# Editing a nanobody against a DUF3168 domain-containing protein

The target was a DUF3168 domain-containing protein from unclassified Caudoviricetes.

Target sequence: MTDVIIVIQNAMAADSGILGLMGGEDRIYPIQAPDAPDYPYVVLTRISGMEETDFEGDTGTEEARVQIDCYALGYADMVELKDAVRDFMVQRPPPGPPCVIDMARCINDRDLANPGTERAGPRIRRRLLEFSVWTRRR

Starting nanobody, numbered sequentially along the chain: QVQLVETGGGLVQAGGSLRLSCATSGFDIWYAIGGWYRQAPGKERELVASIDARGDTDYADSVKGRFTISRDNAKNTISLEMNSLKPDDTAVYYCNIRMSRLDGRDNWGQGTQVTVSS

Folding the sequences together gives this model.
Amino acid sequence: MTDVIIVIQNAMAADSGILGLMGGEDRIYPIQAPDAPDYPYVVLTRISGMEETDFEGDTGTEEARVQIDCYALGYADMVELKDAVRDFMVQRPPPGPPCVIDMARCINDRDLANPGTERAGPRIRRRLLEFSVWTRRR
Amino acid sequence: QVQLVETGGGLVQAGGSLRLSCATSGFDIWYAIGGWYRQAPGKERELVASIDARGDTDYADSVKGRFTISRDNAKNTISLEMNSLKPDDTAVYYCNIRMSRLDGRDNWGQGTQVTVSS
Repeated sequence: MTDVIIVIQNAMAADSGILGLMGGEDRIYPIQAPDAPDYPYVVLTRISGMEETDFEGDTGTEEARVQIDCYALGYADMVELKDAVRDFMVQRPPPGPPCVIDMARCINDRDLANPGTERAGPRIRRRLLEFSVWTRRR
Repeated sequence: QVQLVETGGGLVQAGGSLRLSCATSGFDIWYAIGGWYRQAPGKERELVASIDARGDTDYADSVKGRFTISRDNAKNTISLEMNSLKPDDTAVYYCNIRMSRLDGRDNWGQGTQVTVSS
């Protein structure tokens, strides 16, 4: 089975629009960002995945649920990053090994508050995106 | 071992055309950002054109409409078609491949000379 997070991570790190929003740095982290990360950054999480079966058996197609969290120091910067990530996912990452992403549909887009984390400084802004992603094995 | 080889440079009269090619080996360019840079004598290296993995391109203002960058992932190549060449285009042209996930570093070719005579 091919892990869709690796495909998304690799393709996103080669997208000049997204990298430009991160100062040209690869700040795309599976599961968890490093301690004291530079802003803005993105976290990728695979929530679930299941191979689809039709009446003729395994189709080689998998639907995965992928969560992408966008973090920035300002709300406008967070929205700009989130819009770029959403556009990247909806237009499908460029095809490459190990799998082909046939379709991605945004199914959730919401703010997440971080109460109590900052009192006098700028608040960290977090936007959660959730996608249903269909992939084919190669 | 990563290697980049530029070809296609040379001497051409103003108004002419050249096609530069950058052949890569030792890695796949599927997840790379490719670019062409140039450096004229006494000047700093400047970006001419870039192309990301999705195929989105960017061009220096001085070359828009005259130069076209392209990529062929199956052949592991990045190409620059240069039309309507001007003497100001004279420079050493360098291929650049950025592959943050492979080794985290930019990779550069040796450069190829382009000379445009008036």

Every structure and outcome here came from computation, with nothing measured in an assay.

## 1. D52E and R101Y

Together, the binder edits D52E and R101Y likely disfavored complex formation by a wide margin. In the starting baseline, Asp52 hydrogen-bonded to target Ser16, while Arg101 formed a salt bridge with target Asp26 and bonded to the Ile28 backbone. The candidate could not be placed reliably, so either the longer acid or the lost charge may have been responsible.

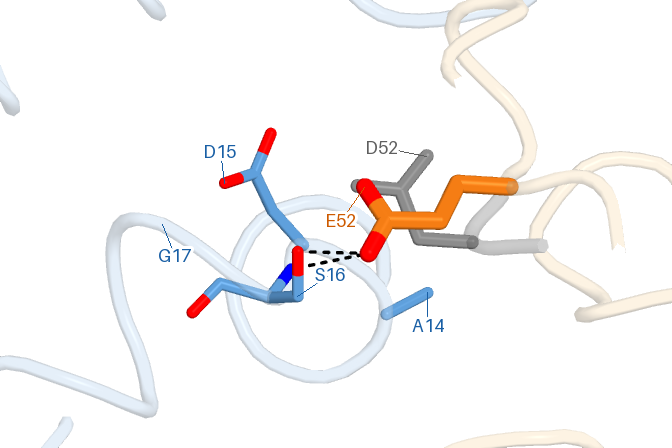
D52E beside target Asp15 and Ser16, with the old side chain gray, the new one orange and target residues blue. These views use one predicted model apiece and draw its polar contacts as dashes; some don't hold up in repeat predictions, and the text doesn't count them.

## 2. R54G and S100D

Predicted affinity with R54G and S100D showed a steep decline from the baseline. Binder Arg54 had paired with target Asp15, and Ser100 had hydrogen-bonded to target Asp26. No dependable arrangement emerged, but removing a positive charge near one acid and adding a negative charge near another was plausibly unfavorable.

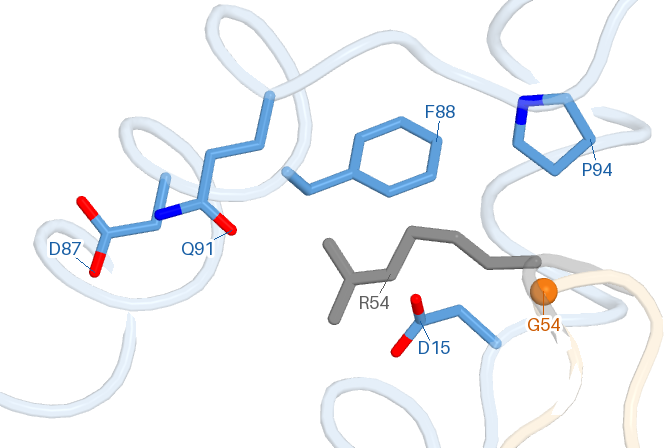
R54G with target Asp15, Gln91 and Pro94.

## 3. S100R and R101F

The binder bearing S100R and R101F outperformed the baseline in the predictions. Arg100 formed a salt bridge with target Asp26 and lay against Gln9 and Ala13, whereas binder Phe101 made no lasting contact. The cation serving Asp26 had in effect moved back one position, where it may have fitted the target helix better. Both edits were carried forward.

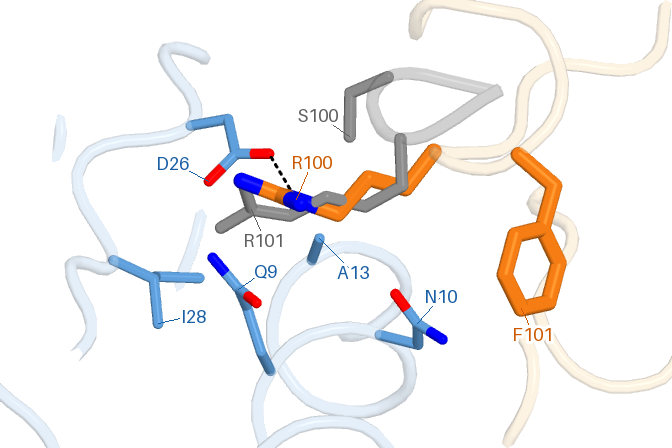
S100R and R101F with target Gln9, Ala13 and Asp26.

## 4. R54F, D58Y and M99E

The takeaway for R54F, D58Y and M99E was that modelled binding improved. Position 54 gave up its salt bridge to target Asp15, and the new ring settled among target Ala11, Ala14, Asp15, Phe88, Arg92 and Pro95. Elsewhere, binder Tyr31 gained contact with target Pro95, Ile33 reached target Ser16, and Asp56 paired with target Arg92.

Neither Tyr58 nor Glu99 touched the target consistently. Covering a largely nonpolar patch with Phe54 was therefore the likeliest explanation, although that edit was not tested alone. All three entered the baseline.

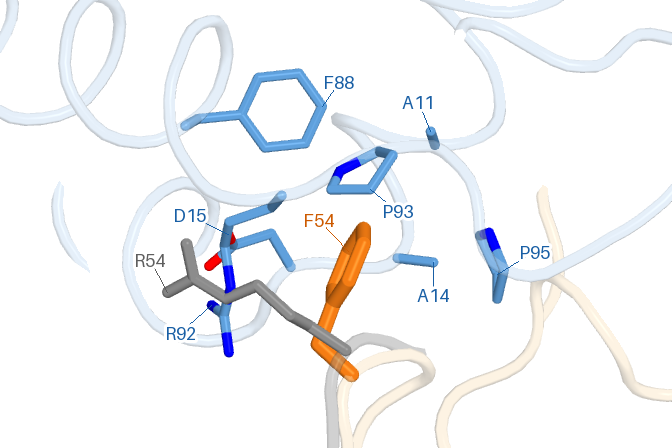
R54F with target Ala14, Phe88, Arg92 and Pro95.

## 5. D52I and A53S

D52I with A53S likely made complex formation much less favorable. Binder Asp52 had hydrogen-bonded to both the side chain and backbone of target Ser16, and Ala53 had rested on target Ala14, their backbones joined by a hydrogen bond. The new geometry was uncertain. Isoleucine lacked the oxygens for the Ser16 bonds, and serine may have been too polar for the neighboring contact.

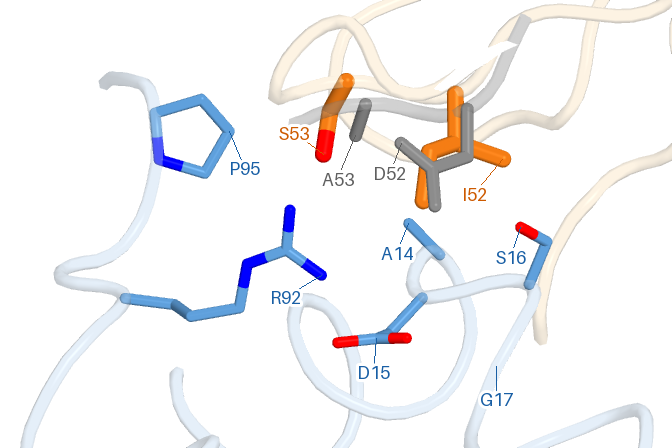
D52I and A53S, laid onto the earlier design's pose, near target Ala14 and Ser16.

## 6. W30Y and Y31F

Computed affinity with W30Y and Y31F declined from the baseline. Binder Tyr30 still covered target Pro95, Gly96 and Pro97, and even added hydrogen bonds to their backbone. Phe31 retained target Asn10 and Ala11 but lost the contacts Tyr31 had made with the loop from Pro94 to Pro97, including its hydrogen bonds. The missing hydroxyl at 31 probably outweighed any gain at 30, though the smaller ring there could also have cost something.

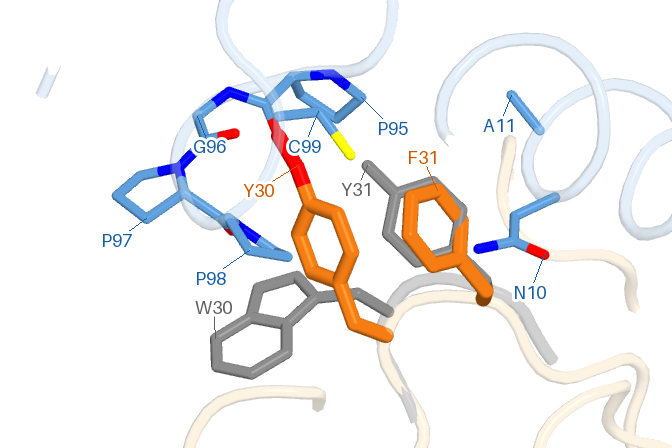
W30Y and Y31F with target Asn10, Ala11 and Pro95 through Pro97.

## 7. Y31I and D56S

The candidate bearing Y31I and D56S was predicted to underperform the baseline badly, and it found no convincing position on the target. Isoleucine offered neither the ring nor the hydroxyl with which Tyr31 had engaged the target's proline-rich loop. Serine removed the charge that had paired Asp56 with target Arg92. Either loss could have mattered.

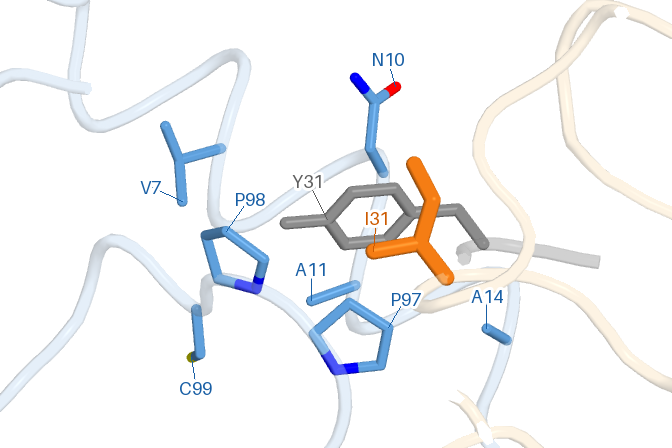
Y31I with target Asn10, Ala11 and Pro97.

## 8. D52R, F54L and R100L

For D52R, F54L and R100L, the upshot was that expected binding deteriorated sharply. Binder Asp52 had sat near the like charge of target Asp15, so a cation might have seemed attractive. Yet the edits also removed the carboxylate that held target Ser16, the ring against Phe88 and the charge facing Asp26. Without a trustworthy structure, these effects could not be separated.

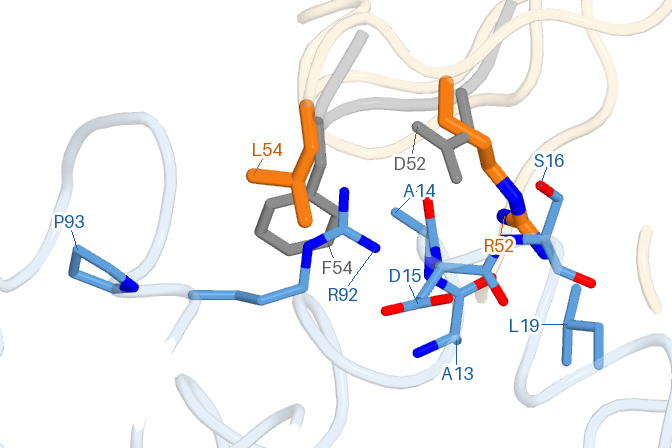
D52R and F54L, superimposed on the earlier design's pose, with target Asp15, Ser16 and Arg92.

## 9. Y31I, I33H and A53F

Y31I, I33H and A53F likely disfavored complex formation strongly. Binder Ile33 and Ala53 had both leaned on target Ala14, with Ala53 close enough for a bond between backbones. The candidate's placement remained unresolved. A phenyl ring may have crowded that close approach, compounding the loss of Tyr31 and the added polarity at 33.

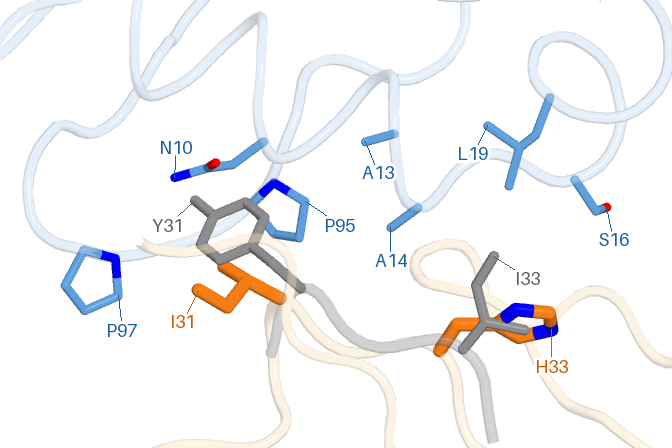
Y31I and I33H with target Asn10, Ala14 and Ser16.

## 10. D52S and R100S

Predicted affinity with D52S and R100S fell far below the baseline, and no reliable complex was obtained. Binder Arg100 had stretched along target Gln9, Asn10 and Ala13 while pairing with Asp26, a role for which serine lacked both length and charge. Any relief from removing the acid near target Asp15 apparently failed to compensate.

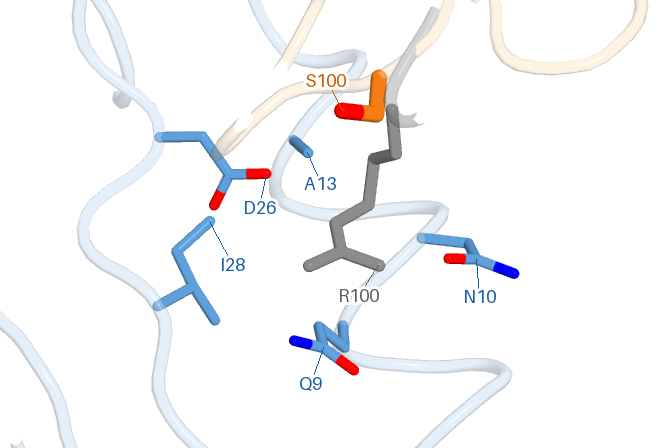
R100S, laid onto the earlier design's pose, with target Gln9, Asn10 and Asp26.

## 11. F54Y and F101L

The binder bearing F54Y and F101L outperformed the baseline in the calculations. Tyr54 kept most of the phenylalanine's contacts, losing target Ala11 but adding a hydrogen bond to the Pro93 backbone. Leu101, like Phe101, only grazed target Asn10, while neighboring binder Arg100 gained a hydrogen bond to target Gln9. Either new bond might have helped, and both edits were retained.

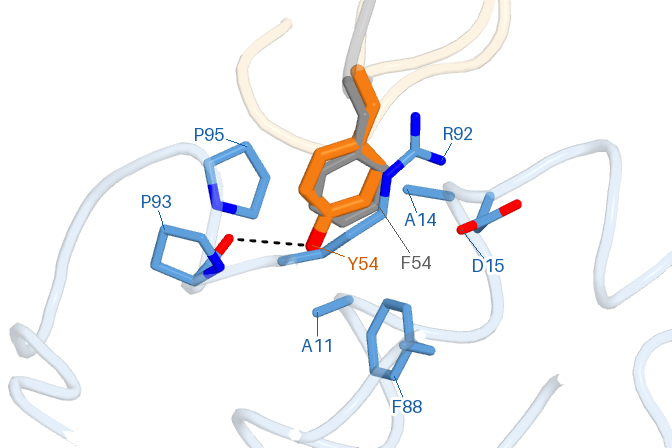
F54Y with target Phe88, Arg92, Pro93 and Pro95.

## 12. Y31W and Y54L

The takeaway for Y31W and Y54L was that modelled binding deteriorated greatly. Both tyrosines had hydrogen-bonded to the backbone of the target loop, Tyr31 at Gly96 and Pro97, and Tyr54 at Pro93. The candidate had no well-defined orientation. Tryptophan may have been too bulky, and leucine a poor substitute for a flat ring.

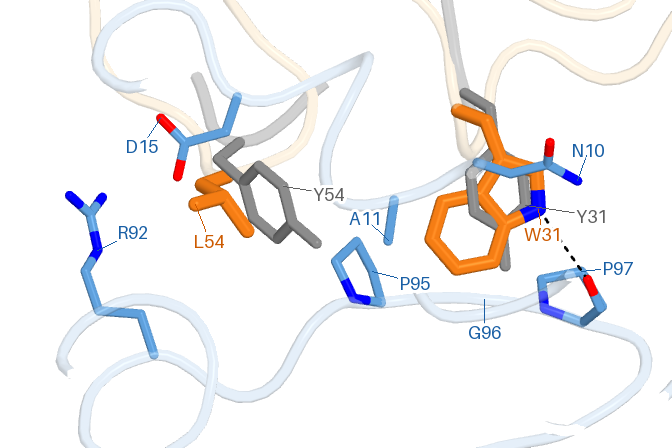
Y31W and Y54L with target Ala11, Arg92 and Pro95 through Pro97.

## 13. Y31R and A53V

Y31R with A53V likely weighed heavily against complex formation. Binder Tyr31 had spanned the target's helix and loop, and Ala53 had fitted against target Ala14 and Pro95. The new contacts could not be established, but a flexible cation plausibly suited the first site poorly, and a branched side chain may have overfilled the second.

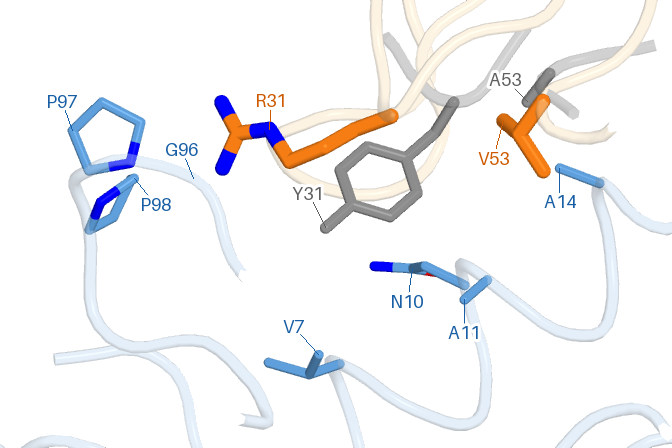
Y31R and A53V with target Asn10, Ala14 and Pro97.

## 14. Y31W and Y54T

Expected affinity with Y31W and Y54T dropped steeply from the baseline, again without a credible bound structure. Threonine retained a hydroxyl but was probably too short to reach target Pro93 or cover Phe88 as Tyr54 had. Because candidate 12 also carried Y31W, the tryptophan itself could have explained both results.

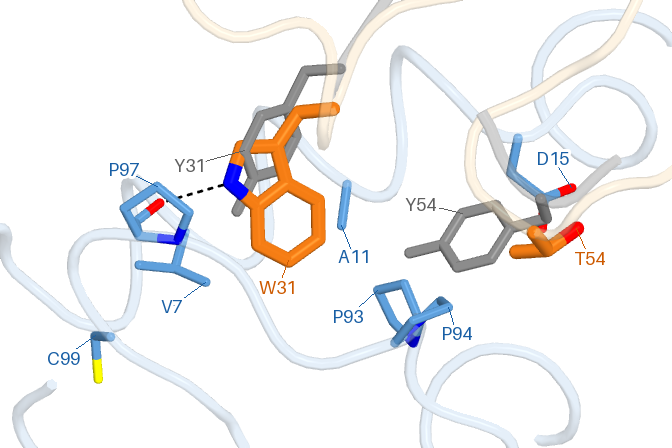
Y31W and Y54T with target Ala11, Asp15, Pro93 and Pro97.

## 15. Y31F and Y54G

The binder bearing Y31F and Y54G was computed to fall far short of the baseline. Phe31 again touched target Asn10 and Ala11 but released the loop, and Gly54 merely brushed target Pro94. Binder Ala53 also lost contact with target Pro95, and Arg100 lost its bond to target Gln9. The decline was larger than for candidate 6, which shared Y31F, suggesting an added cost from removing the ring at 54.

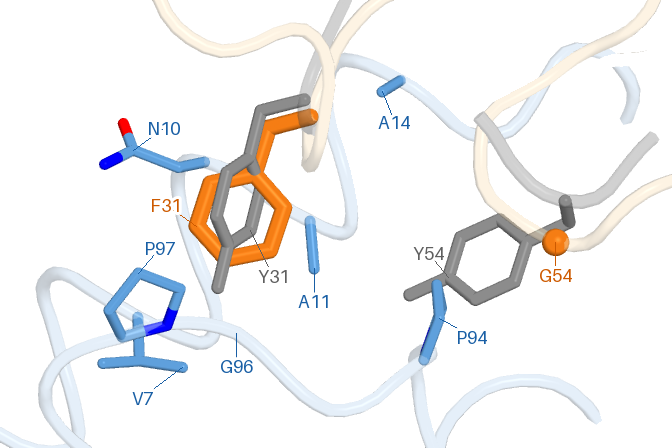
Y31F and Y54G with target Asn10, Ala11, Pro94 and Pro97.

## 16. Y54F, R98K and R105E

With Y54F, R98K and R105E, predicted binding held roughly steady. Phe54 lost the bond to target Pro93 but regained contact with Ala11. Lys98 preserved the hydrogen bond from Arg98 to the target Gly24 backbone, and position 105 made no persistent contact with either charge. The ring at 54 thus seemed more important than its hydroxyl, a caution against crediting candidate 11 to F54Y alone. The baseline was unchanged.

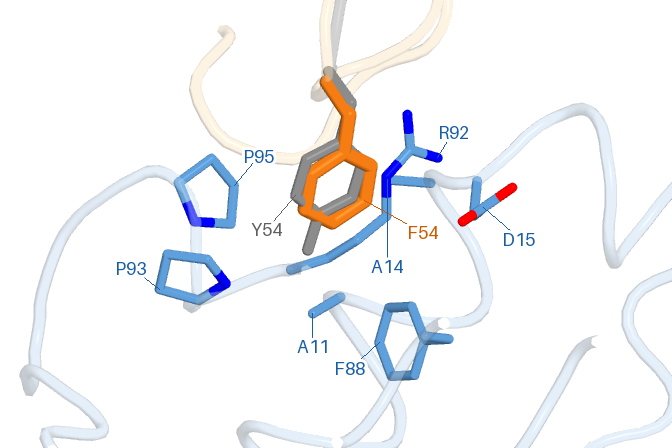
Y54F with target Ala11, Phe88 and Pro93.

## 17. W30D, I33M and D52L

W30D, I33M and D52L likely disfavored complex formation severely. Aspartate replaced the broad indole that had covered target Pro95 through Pro97, methionine altered the side chain facing target Ala14 and Ser16, and leucine removed the carboxylate bonded to Ser16. The candidate's position was too uncertain to apportion the loss.

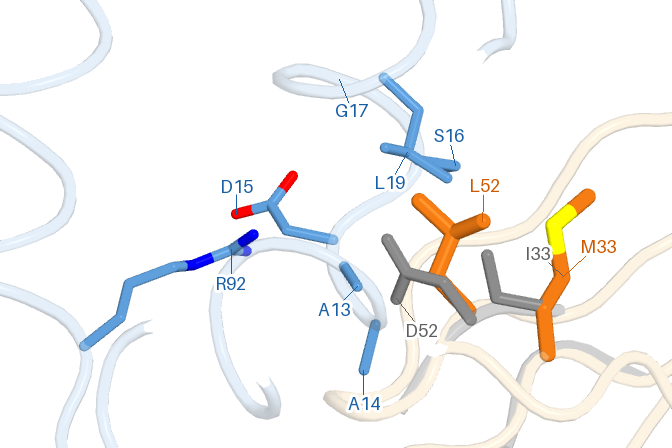
D52L and I33M, overlaid on the earlier design's pose, with target Ala14, Asp15 and Ser16.

## What the target wanted from a binder

The best design was candidate 11, carrying R54Y, D58Y, M99E, S100R and R101L relative to the start. Its predicted binding was far better than that of the starting nanobody, and its interface was modelled with moderate confidence.

Final sequence: QVQLVETGGGLVQAGGSLRLSCATSGFDIWYAIGGWYRQAPGKERELVASIDAYGDTYYADSVKGRFTISRDNAKNTISLEMNSLKPDDTAVYYCNIRERLLDGRDNWGQGTQVTVSS

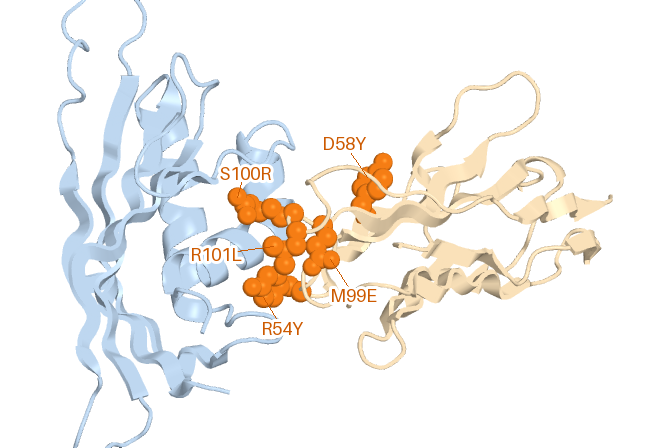
The final complex, with the target pale blue, the binder pale orange and side chains that differ from the start as orange spheres.

The predictions favored aromatic binder residues against the target's proline-rich loop and adjoining helices: tryptophan at 30, tyrosine at 31 to bond with the loop backbone, and either tyrosine or phenylalanine at 54. Around target Ala14 and Ser16, they favored nonpolar Ile33, small Ala53 and hydrogen-bonding Asp52, despite the nearby target Asp15. Complementary charges completed the interface, with binder Arg100 facing target Asp26 and binder Asp56 facing target Arg92. Arginine or lysine at 98 could reach the target Gly24 backbone.

Every candidate that replaced Tyr31, Asp52 or Ala53 fared worse, as did those that removed Arg100 or the ring at 54. Since edits always came in groups, these preferences remained inferences. Within that limit, the predictions argued against bulk at 53, loss of the hydroxyl at 31, small or aliphatic residues at 54, and leaving target Asp26 without a cationic partner.